Nanobody variants against a Trichuris adenylate kinase isoenzyme 6 homolog

The nanobody covered a surface of helices, short strands and loops on the Trichuris adenylate kinase isoenzyme 6 homolog, where acidic side chains lay among hydrophobic ones. All structures and binding effects described here were predicted by computation, and none was measured.

Target sequence: MVRRSKPNFLIAGTPGTGKTTVCNRVVQLAPLELINLSNLAREHGFLKEFDDTFQCPVVDEDKLFSYVEKKLLQGNCIVDYHACDIFTPRTIDAVFVLRCDTEILYDRLVSRGYGPTKLQSNMECEIFDSLLEEAMNAFPHDHVFALKNNNEQDVEVNAKLIVSQYRSWKQPDDKRCSKKAGLCSSSE

Starting nanobody: QVQLQESGGGLVQPGGSLRLSCAASGRDPSTPRDGWFRQAPGKGREFVASIRRRTGFTDYTDSVKGRFTISRDNAKNTMYLQMNNLKPEDTATYYCARSVSSGGRGSESGYYHWGQGTQVTVSS

The two are predicted to dock like this:
């Protein structure tokens, strides 16, 4: 029974789908605290051994989550990360999975300098809907949103949608009146 | 370099059970996600099950849901696949695999440390 006064949102997506850009726009429009997990891991040294195959450090998820969980229990956070099931509904109230057309994503990842193995892994993740399926497996279906995010217009539309969800967000009651649209009584 | 070794395969009658183990040796850091894959003769390797280490979230291919259970003993750095109510179509070489990627669930391309495989044969 963790009852937050304000929700926590996760903005997820394959690297290159524009998570940070959307998060930055959202915090310009609403007073959510931005948590960029990849930056936190790097800044606080929540990293393990370097992986020669993927040419990146392995994230120490235990340290990272322990640090962030305390902030999330207070609420009012927007989280930027490329994985969903490191979290549970205990700490994240909704997940917004950004999607990007494969041609656009490919070009972005190439411009980031991704090597062939990392590029292939991330492209396959997006093509097979792996993050959306991950979110659906870990969170209630009606709290998972898939958002197309190909360009600056999409960023604006998506940020406004996320802000709308933030402003209208109602924390679940004790489940006796948690039905959508107030259908637990005829008064709506 | 990590080396993964499966064990527990064998011949079993339909309806029987087996428990596969996957032990890691060498310099292997804890990984975000572990998985089991299988390959039947003449077919490609297919996803069976995965487990996220931190949260314990599991995922299964539809044909094994309710019959197979993936689990992990973090102290032993060992992963298991309990296979119950085995069917002839479960016959395959089973591979354990580990991923260092934080994102994605059962995608084969996200797994890069693989075991040698253990044979499971379900036959009367």
């Amino acid at each position: 029974m963790v009852r937050r006064s304000k929700p926590n949102f996760l903005i997820a997506g394959t690297p290159g789908t524009g998570k940070t850009t959307v998060c930055n726009r959202v915090v310009q429009l609403a007073p959510l605290e931005l948590i960029n997990l990849s930056n936190l891991a790097r800044e606080h040294g929540f990293l393990k051994e370097f992986d020669d195959t993927f040419q990146c450090p392995v994230v120490d998820e235990d340290k990272l989550f322990s640090y962030v969980e305390k902030k999330l229990l207070q609420g009012n956070c927007i989280v930027d990360y490329h994985a969903c099931d490191i979290f549970t509904p205990r700490t994240i109230d909704a997940v917004f999975v950004l999607r990007c057309d494969t041609e656009i994503l490919y070009d972005r990842l190439v411009s980031r300098g991704y090597g062939p193995t990392k590029l292939q892994s991330n492209m396959e993740c997006e093509i097979f809907d792996s993050l959306l399926e991950e979110a659906m497996n870990a969170f209630p279906h009606d709290h998972v949103f898939a958002l197309k995010n190909n360009n600056e217009q999409d960023v604006e539309v998506n940020a406004k949608l996320i802000v709308s969800q933030y402003r209208s967000w109602k924390q679940p009651d004790d489940k006796r009146c948690s039905k959508k649209a107030g259908l637990c009584s005829s008064s709506e | 370099q990590v080396q993964l070794q499966e064990s527990g395969g064998g011949l079993v009658q339909p309806g029987g059970s087996l428990r596969l183990s996957c032990a890691a040796s060498g310099r292997d850091p804890s990984t975000p996600r572990d998985g089991w894959f299988r390959q039947a003769p003449g077919k490609g390797r297919e996803f069976v099950a995965s487990i996220r280490r931190r949260t314990g979230f599991t995922d299964y291919t539809d044909s094994v849901k309710g019959r197979f259970t993936i689990s992990r003993d973090n102290a032993k750095n060992t992963m298991y696949l309990q296979m119950n109510n085995l069917k002839p179509e479960d016959t395959a070489t089973y591979y354990c695999a580990r991923s260092v990627s934080s994102g994605g669930r059962g995608s084969e391309s996200g797994y890069y440390h693989w075991g040698q495989g253990t044979q499971v044969t379900v036959s009367s």

Residues are numbered sequentially along each chain, without an antibody numbering scheme. All edits were in the binder, and each variant was compared with the parent sequence, meaning the best design up to that point.

1. R54K/S102N came out far behind in the prediction. In the parent sequence, CDR2 residue R54 lay against target E61, F65 and I86 and hydrogen-bonded to the I86 backbone, while CDR3 residue S102 touched target A83. Lysine keeps arginine's charge but lacks its flat guanidinium group. The variant could not be placed reliably, and neither edit could be singled out.

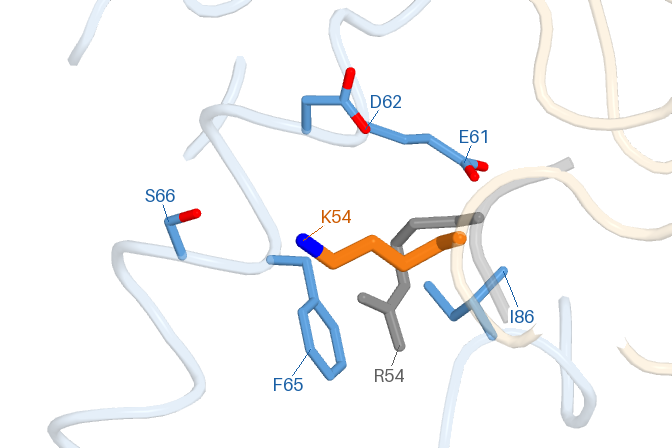
R54K near target E61, F65 and I86, with the old side chain gray, the new one orange and target residues blue. Throughout, dashed lines are the polar contacts of just the one model drawn; only those that persist from model to model count as bonds in the text.

2. R33H/R52D/F57H was predicted to weaken binding severely and gave no dependable complex. Binder R33 (CDR1) and R52 (CDR2) had formed salt bridges with target D85 and E134, and R52 also with target E61. Binder F57 had rested on target D85, T88 and A138. Removing positive charge and placing an aspartate among these carboxylates plausibly contributed.

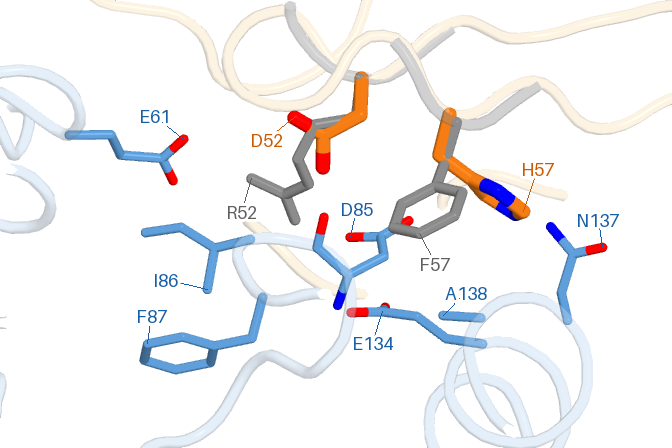
R52D and F57H, laid onto the earlier pose, near target E61, D85, E134 and A138.

3. S30T/P32L/F57S was predicted to be highly damaging. CDR1 residues S30 and P32 had only grazed the target, whereas serine at binder position 57 removed a well-packed ring. With no reliable model of the complex, the cause remained open.

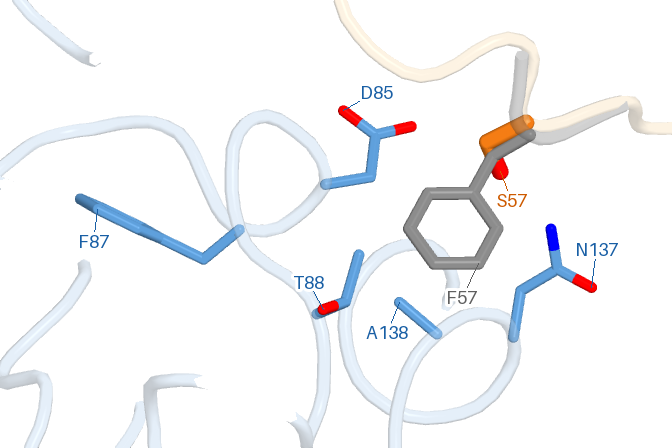
F57S, laid onto the earlier pose, near target D85, T88 and A138.

4. R54P/G104L was expected to hurt binding, and its placement was uncertain. Proline could not reproduce binder R54's long reach to target F65 and I86, and CDR3 residue G104 had made no lasting contact. Both edits restrict the backbone, so either might have disturbed its loop.

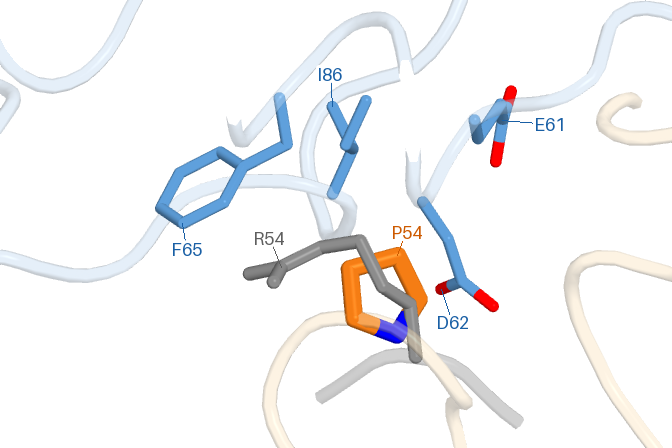
R54P near target E61, F65 and I86.

5. G106Y/S107L was predicted to strengthen binding and was carried forward. These CDR3 positions had made little contact. Binder Y106 now lay against target E133 and hydrogen-bonded to it and to the F128 backbone, while binder L107 packed against target E124 and F128. The larger side chains apparently covered unused helical surface, although their contributions were not separated.

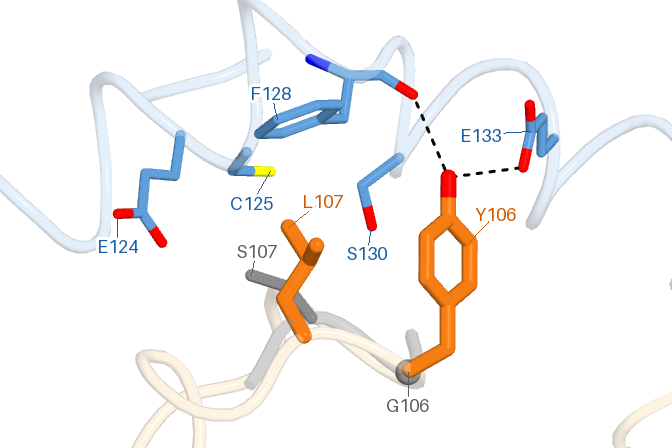
G106Y and S107L near target E124, F128 and E133.

6. V100I/S102K/S109M was expected to reduce affinity sharply, and no trustworthy pose emerged. In CDR3, V100 had fitted against target D51, F54 and V58, S102 had hydrogen-bonded to target E61 and H82, and S109 to target E124. Crowding or the loss of the serine hydroxyls could have been responsible.

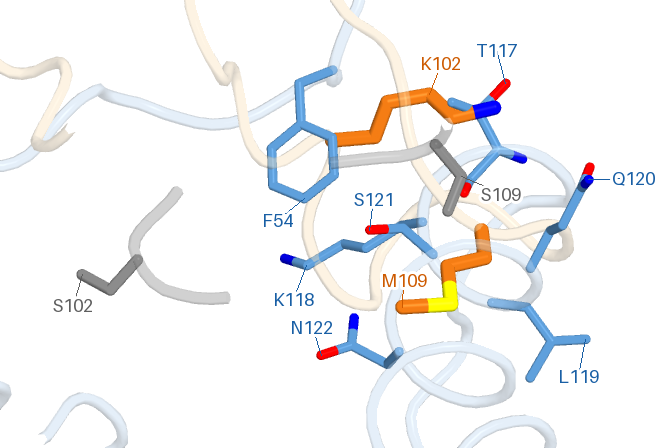
S102K and S109M, laid onto the earlier pose, with target F54, S121 and N122.

7. S101R/G110F/Y112K, all in CDR3, came out ahead in the prediction and became the parent sequence. Binder R101 kept the contact with target F54 and added hydrogen bonds to target S121 and N122. Binder F110 covered target S121 and C125, where glycine had hardly reached. Binder K112 gave up tyrosine's contacts with target F54, T117 and S121 but formed a salt bridge with target D51. Any of these could have contributed.

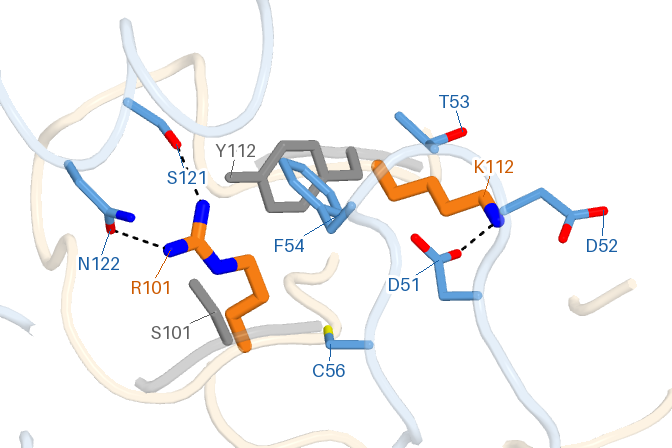
S101R and Y112K near target D51, F54, S121 and N122.

8. T55A/K112L was predicted to weaken binding. CDR2 residue T55 had hydrogen-bonded to the target D85 backbone and packed along target I86, F87 and T88, a loop that alanine only brushed. Binder L112 touched target T53 and F54 but could not pair with D51. Each edit removed a polar interaction, and either loss may have mattered.

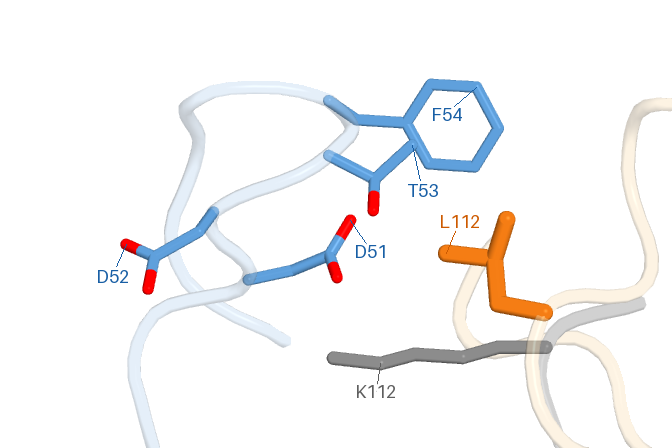
K112L near target D51, T53 and F54.

9. R33K/K112R was predicted to be tolerated, without a gain, and was not kept. Binder K33 retained the salt bridges with target D85 and E134, and binder R112 the bridge with target D51. The two basic side chains thus appeared largely interchangeable at these positions.

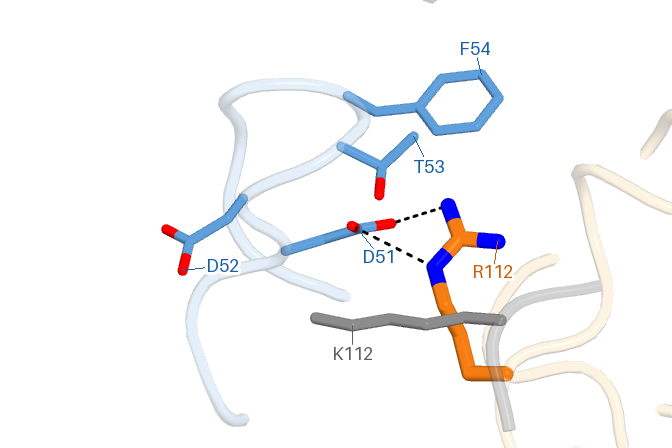
K112R near target D51, T53 and F54.

10. S30A/R54Y came out about level in the prediction and was set aside. Binder A30 lost serine's hydrogen bonding to target K48. Binder Y54 preserved the packing against target F65 and I86 and reached target D62 and the S66 backbone. This suggested that a large, flat side chain could serve at position 54 without a charge.

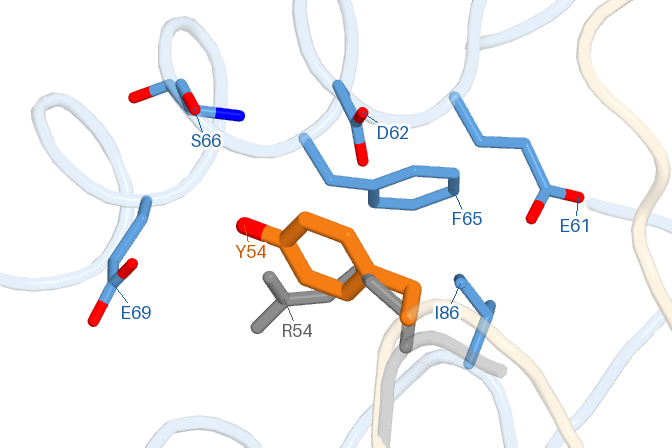
R54Y near target D62, F65, S66 and I86.

11. D28F was expected to leave affinity essentially unchanged and was not adopted. CDR1 residue D28 had formed a salt bridge with target K48, whereas phenylalanine found no stable partner. That bridge therefore seemed to contribute little.

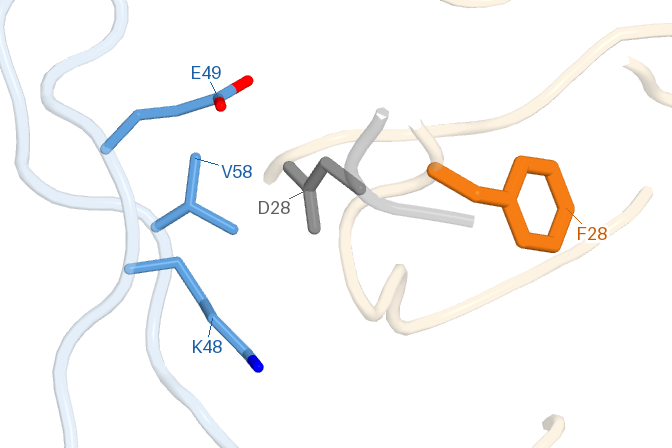
D28F near target K48, E49 and V58.

12. R33Y was predicted to be advantageous and was retained. Binder Y33 replaced the salt bridges to target D85 and E134 with hydrogen bonds and also packed against D85. Since lysine had brought no gain in variant 9, the ring's fit and its hydroxyl probably suited this acidic spot better than charge alone, though contacts also shifted elsewhere.

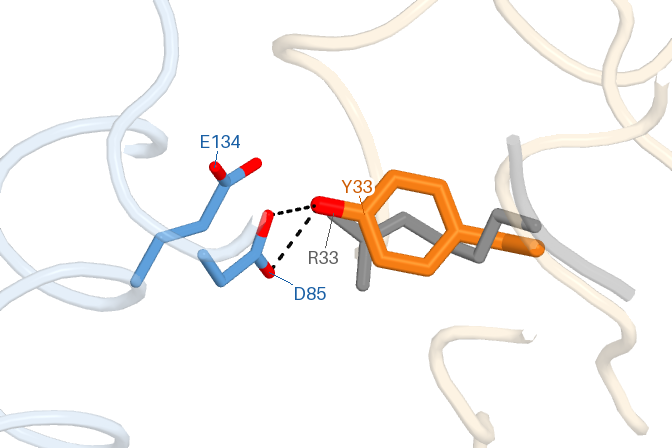
R33Y near target D85 and E134.

13. S30N/D59M came out behind in the prediction. Binder N30 exchanged packing against target K48 for a hydrogen bond to target D62. In CDR2, D59 had touched target N137, and methionine extended this to target E133 and E134. The contacts did not explain the decline.

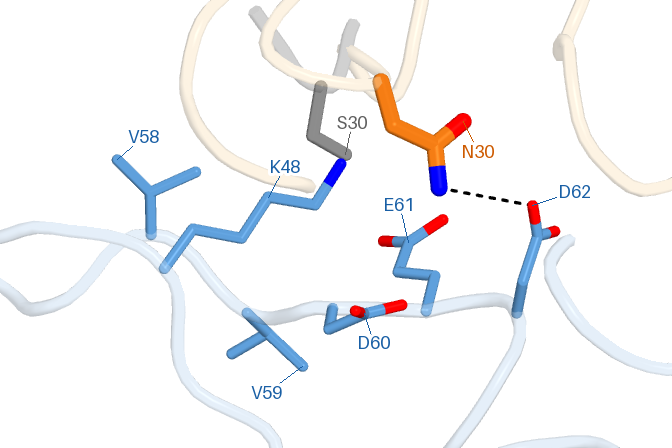
S30N near target K48, E61 and D62.

14. R52Y/G103S was expected to reduce affinity. Binder Y52 still packed against target D85 and I86 and hydrogen-bonded to E61, but arginine's salt bridges with target E61 and D85 were gone. CDR3 residue S103 touched target A83, losing glycine's backbone hydrogen bond to target S130. As in variant 2, loss of the positive charge at position 52 was a likely, though not isolated, cause.

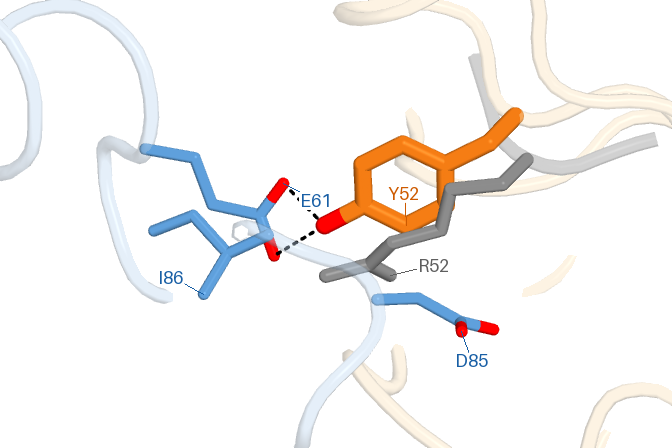
R52Y near target E61, D85 and I86.

15. P32I was predicted to be neutral, so the parent sequence stayed. Binder I32 packed against target E61, which proline had only skimmed, but binder Y33 lost its hydrogen bond to target E134. Small gains and losses may have cancelled.

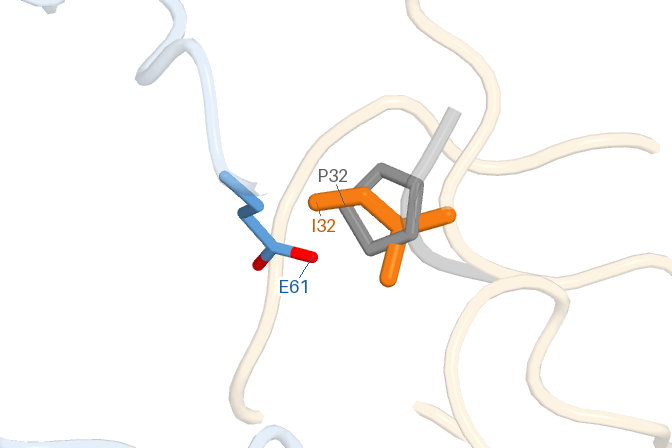
P32I near target E61.

16. F57N/G103F was expected to enhance affinity and was carried forward. Binder N57 traded the ring's packing on target D85, T88 and A138 for a hydrogen bond to target N137. Binder F103 lost the backbone bond to target S130 but settled among target P15, H82, C125 and L131. Filling this largely hydrophobic site, which serine had not engaged in variant 14, plausibly helped, although neither edit was tried alone.

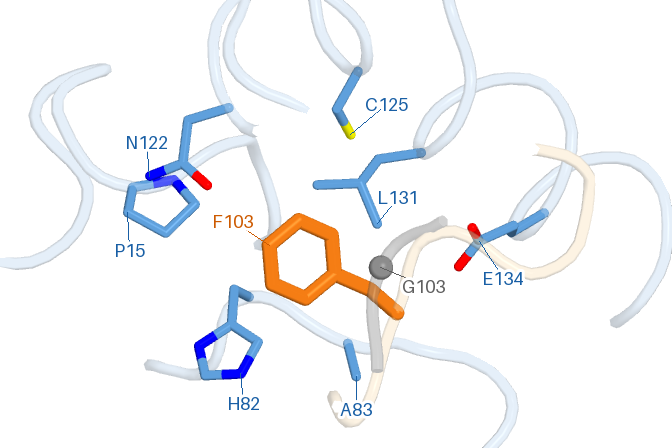
G103F near target P15, H82, C125 and L131.

17. Y33R/F110G, which restored two starting residues, was predicted to be strongly damaging and was discarded. Binder R33 regained its salt bridges with target D85 and E134 but lacked tyrosine's packing on D85. Binder G110 left target S121 uncovered. The result agreed with variant 12 and hinted that F110 mattered too, but the loss could not be apportioned.

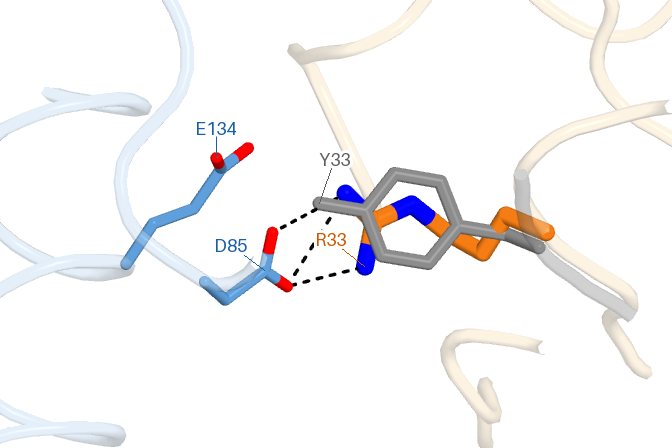
Y33R near target D85 and E134.

Variant 16 was the best design overall and came out far ahead of the starting nanobody in the prediction, with a confidently modelled interface. It carried R33Y/F57N/S101R/G103F/G106Y/S107L/G110F/Y112K.

Final nanobody: QVQLQESGGGLVQPGGSLRLSCAASGRDPSTPYDGWFRQAPGKGREFVASIRRRTGNTDYTDSVKGRFTISRDNAKNTMYLQMNNLKPEDTATYYCARSVRSFGRYLESFYKHWGQGTQVTVSS

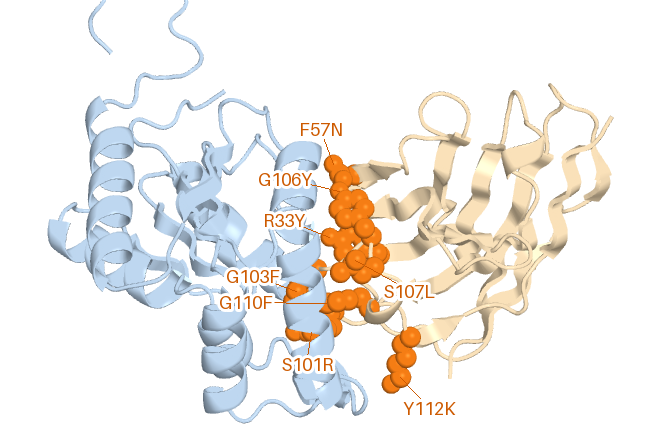
The final complex, with the target pale blue, the binder pale orange and side chains that differ from the start as orange spheres.

Around the target's acidic E61, D85 and E134, the predictions favored tyrosine at binder position 33, the only gain traced to a single edit, alongside arginine at 52. Along the adjoining target surface, they favored keeping threonine at binder position 55 against the D85 loop and a large, flat side chain at 54 against target F65 and I86. Asparagine at binder position 57 could pair with target N137.

In CDR3, the predictions favored large aromatic or aliphatic side chains in place of several glycines and serines: F103 against target P15, H82, C125 and L131, Y106 against target E133, L107 against target F128, and F110 against target S121. They also favored binder R101 reaching target S121 and N122, and lysine or arginine at binder position 112 facing target D51. Edits at binder positions 28 and 32 offered no predicted gain. Changes to avoid, with the caveat that each came with other edits, were removing the charge at binder position 52 or 112, shrinking 55 or 110, placing proline at 54, and enlarging the serines at 102 and 109.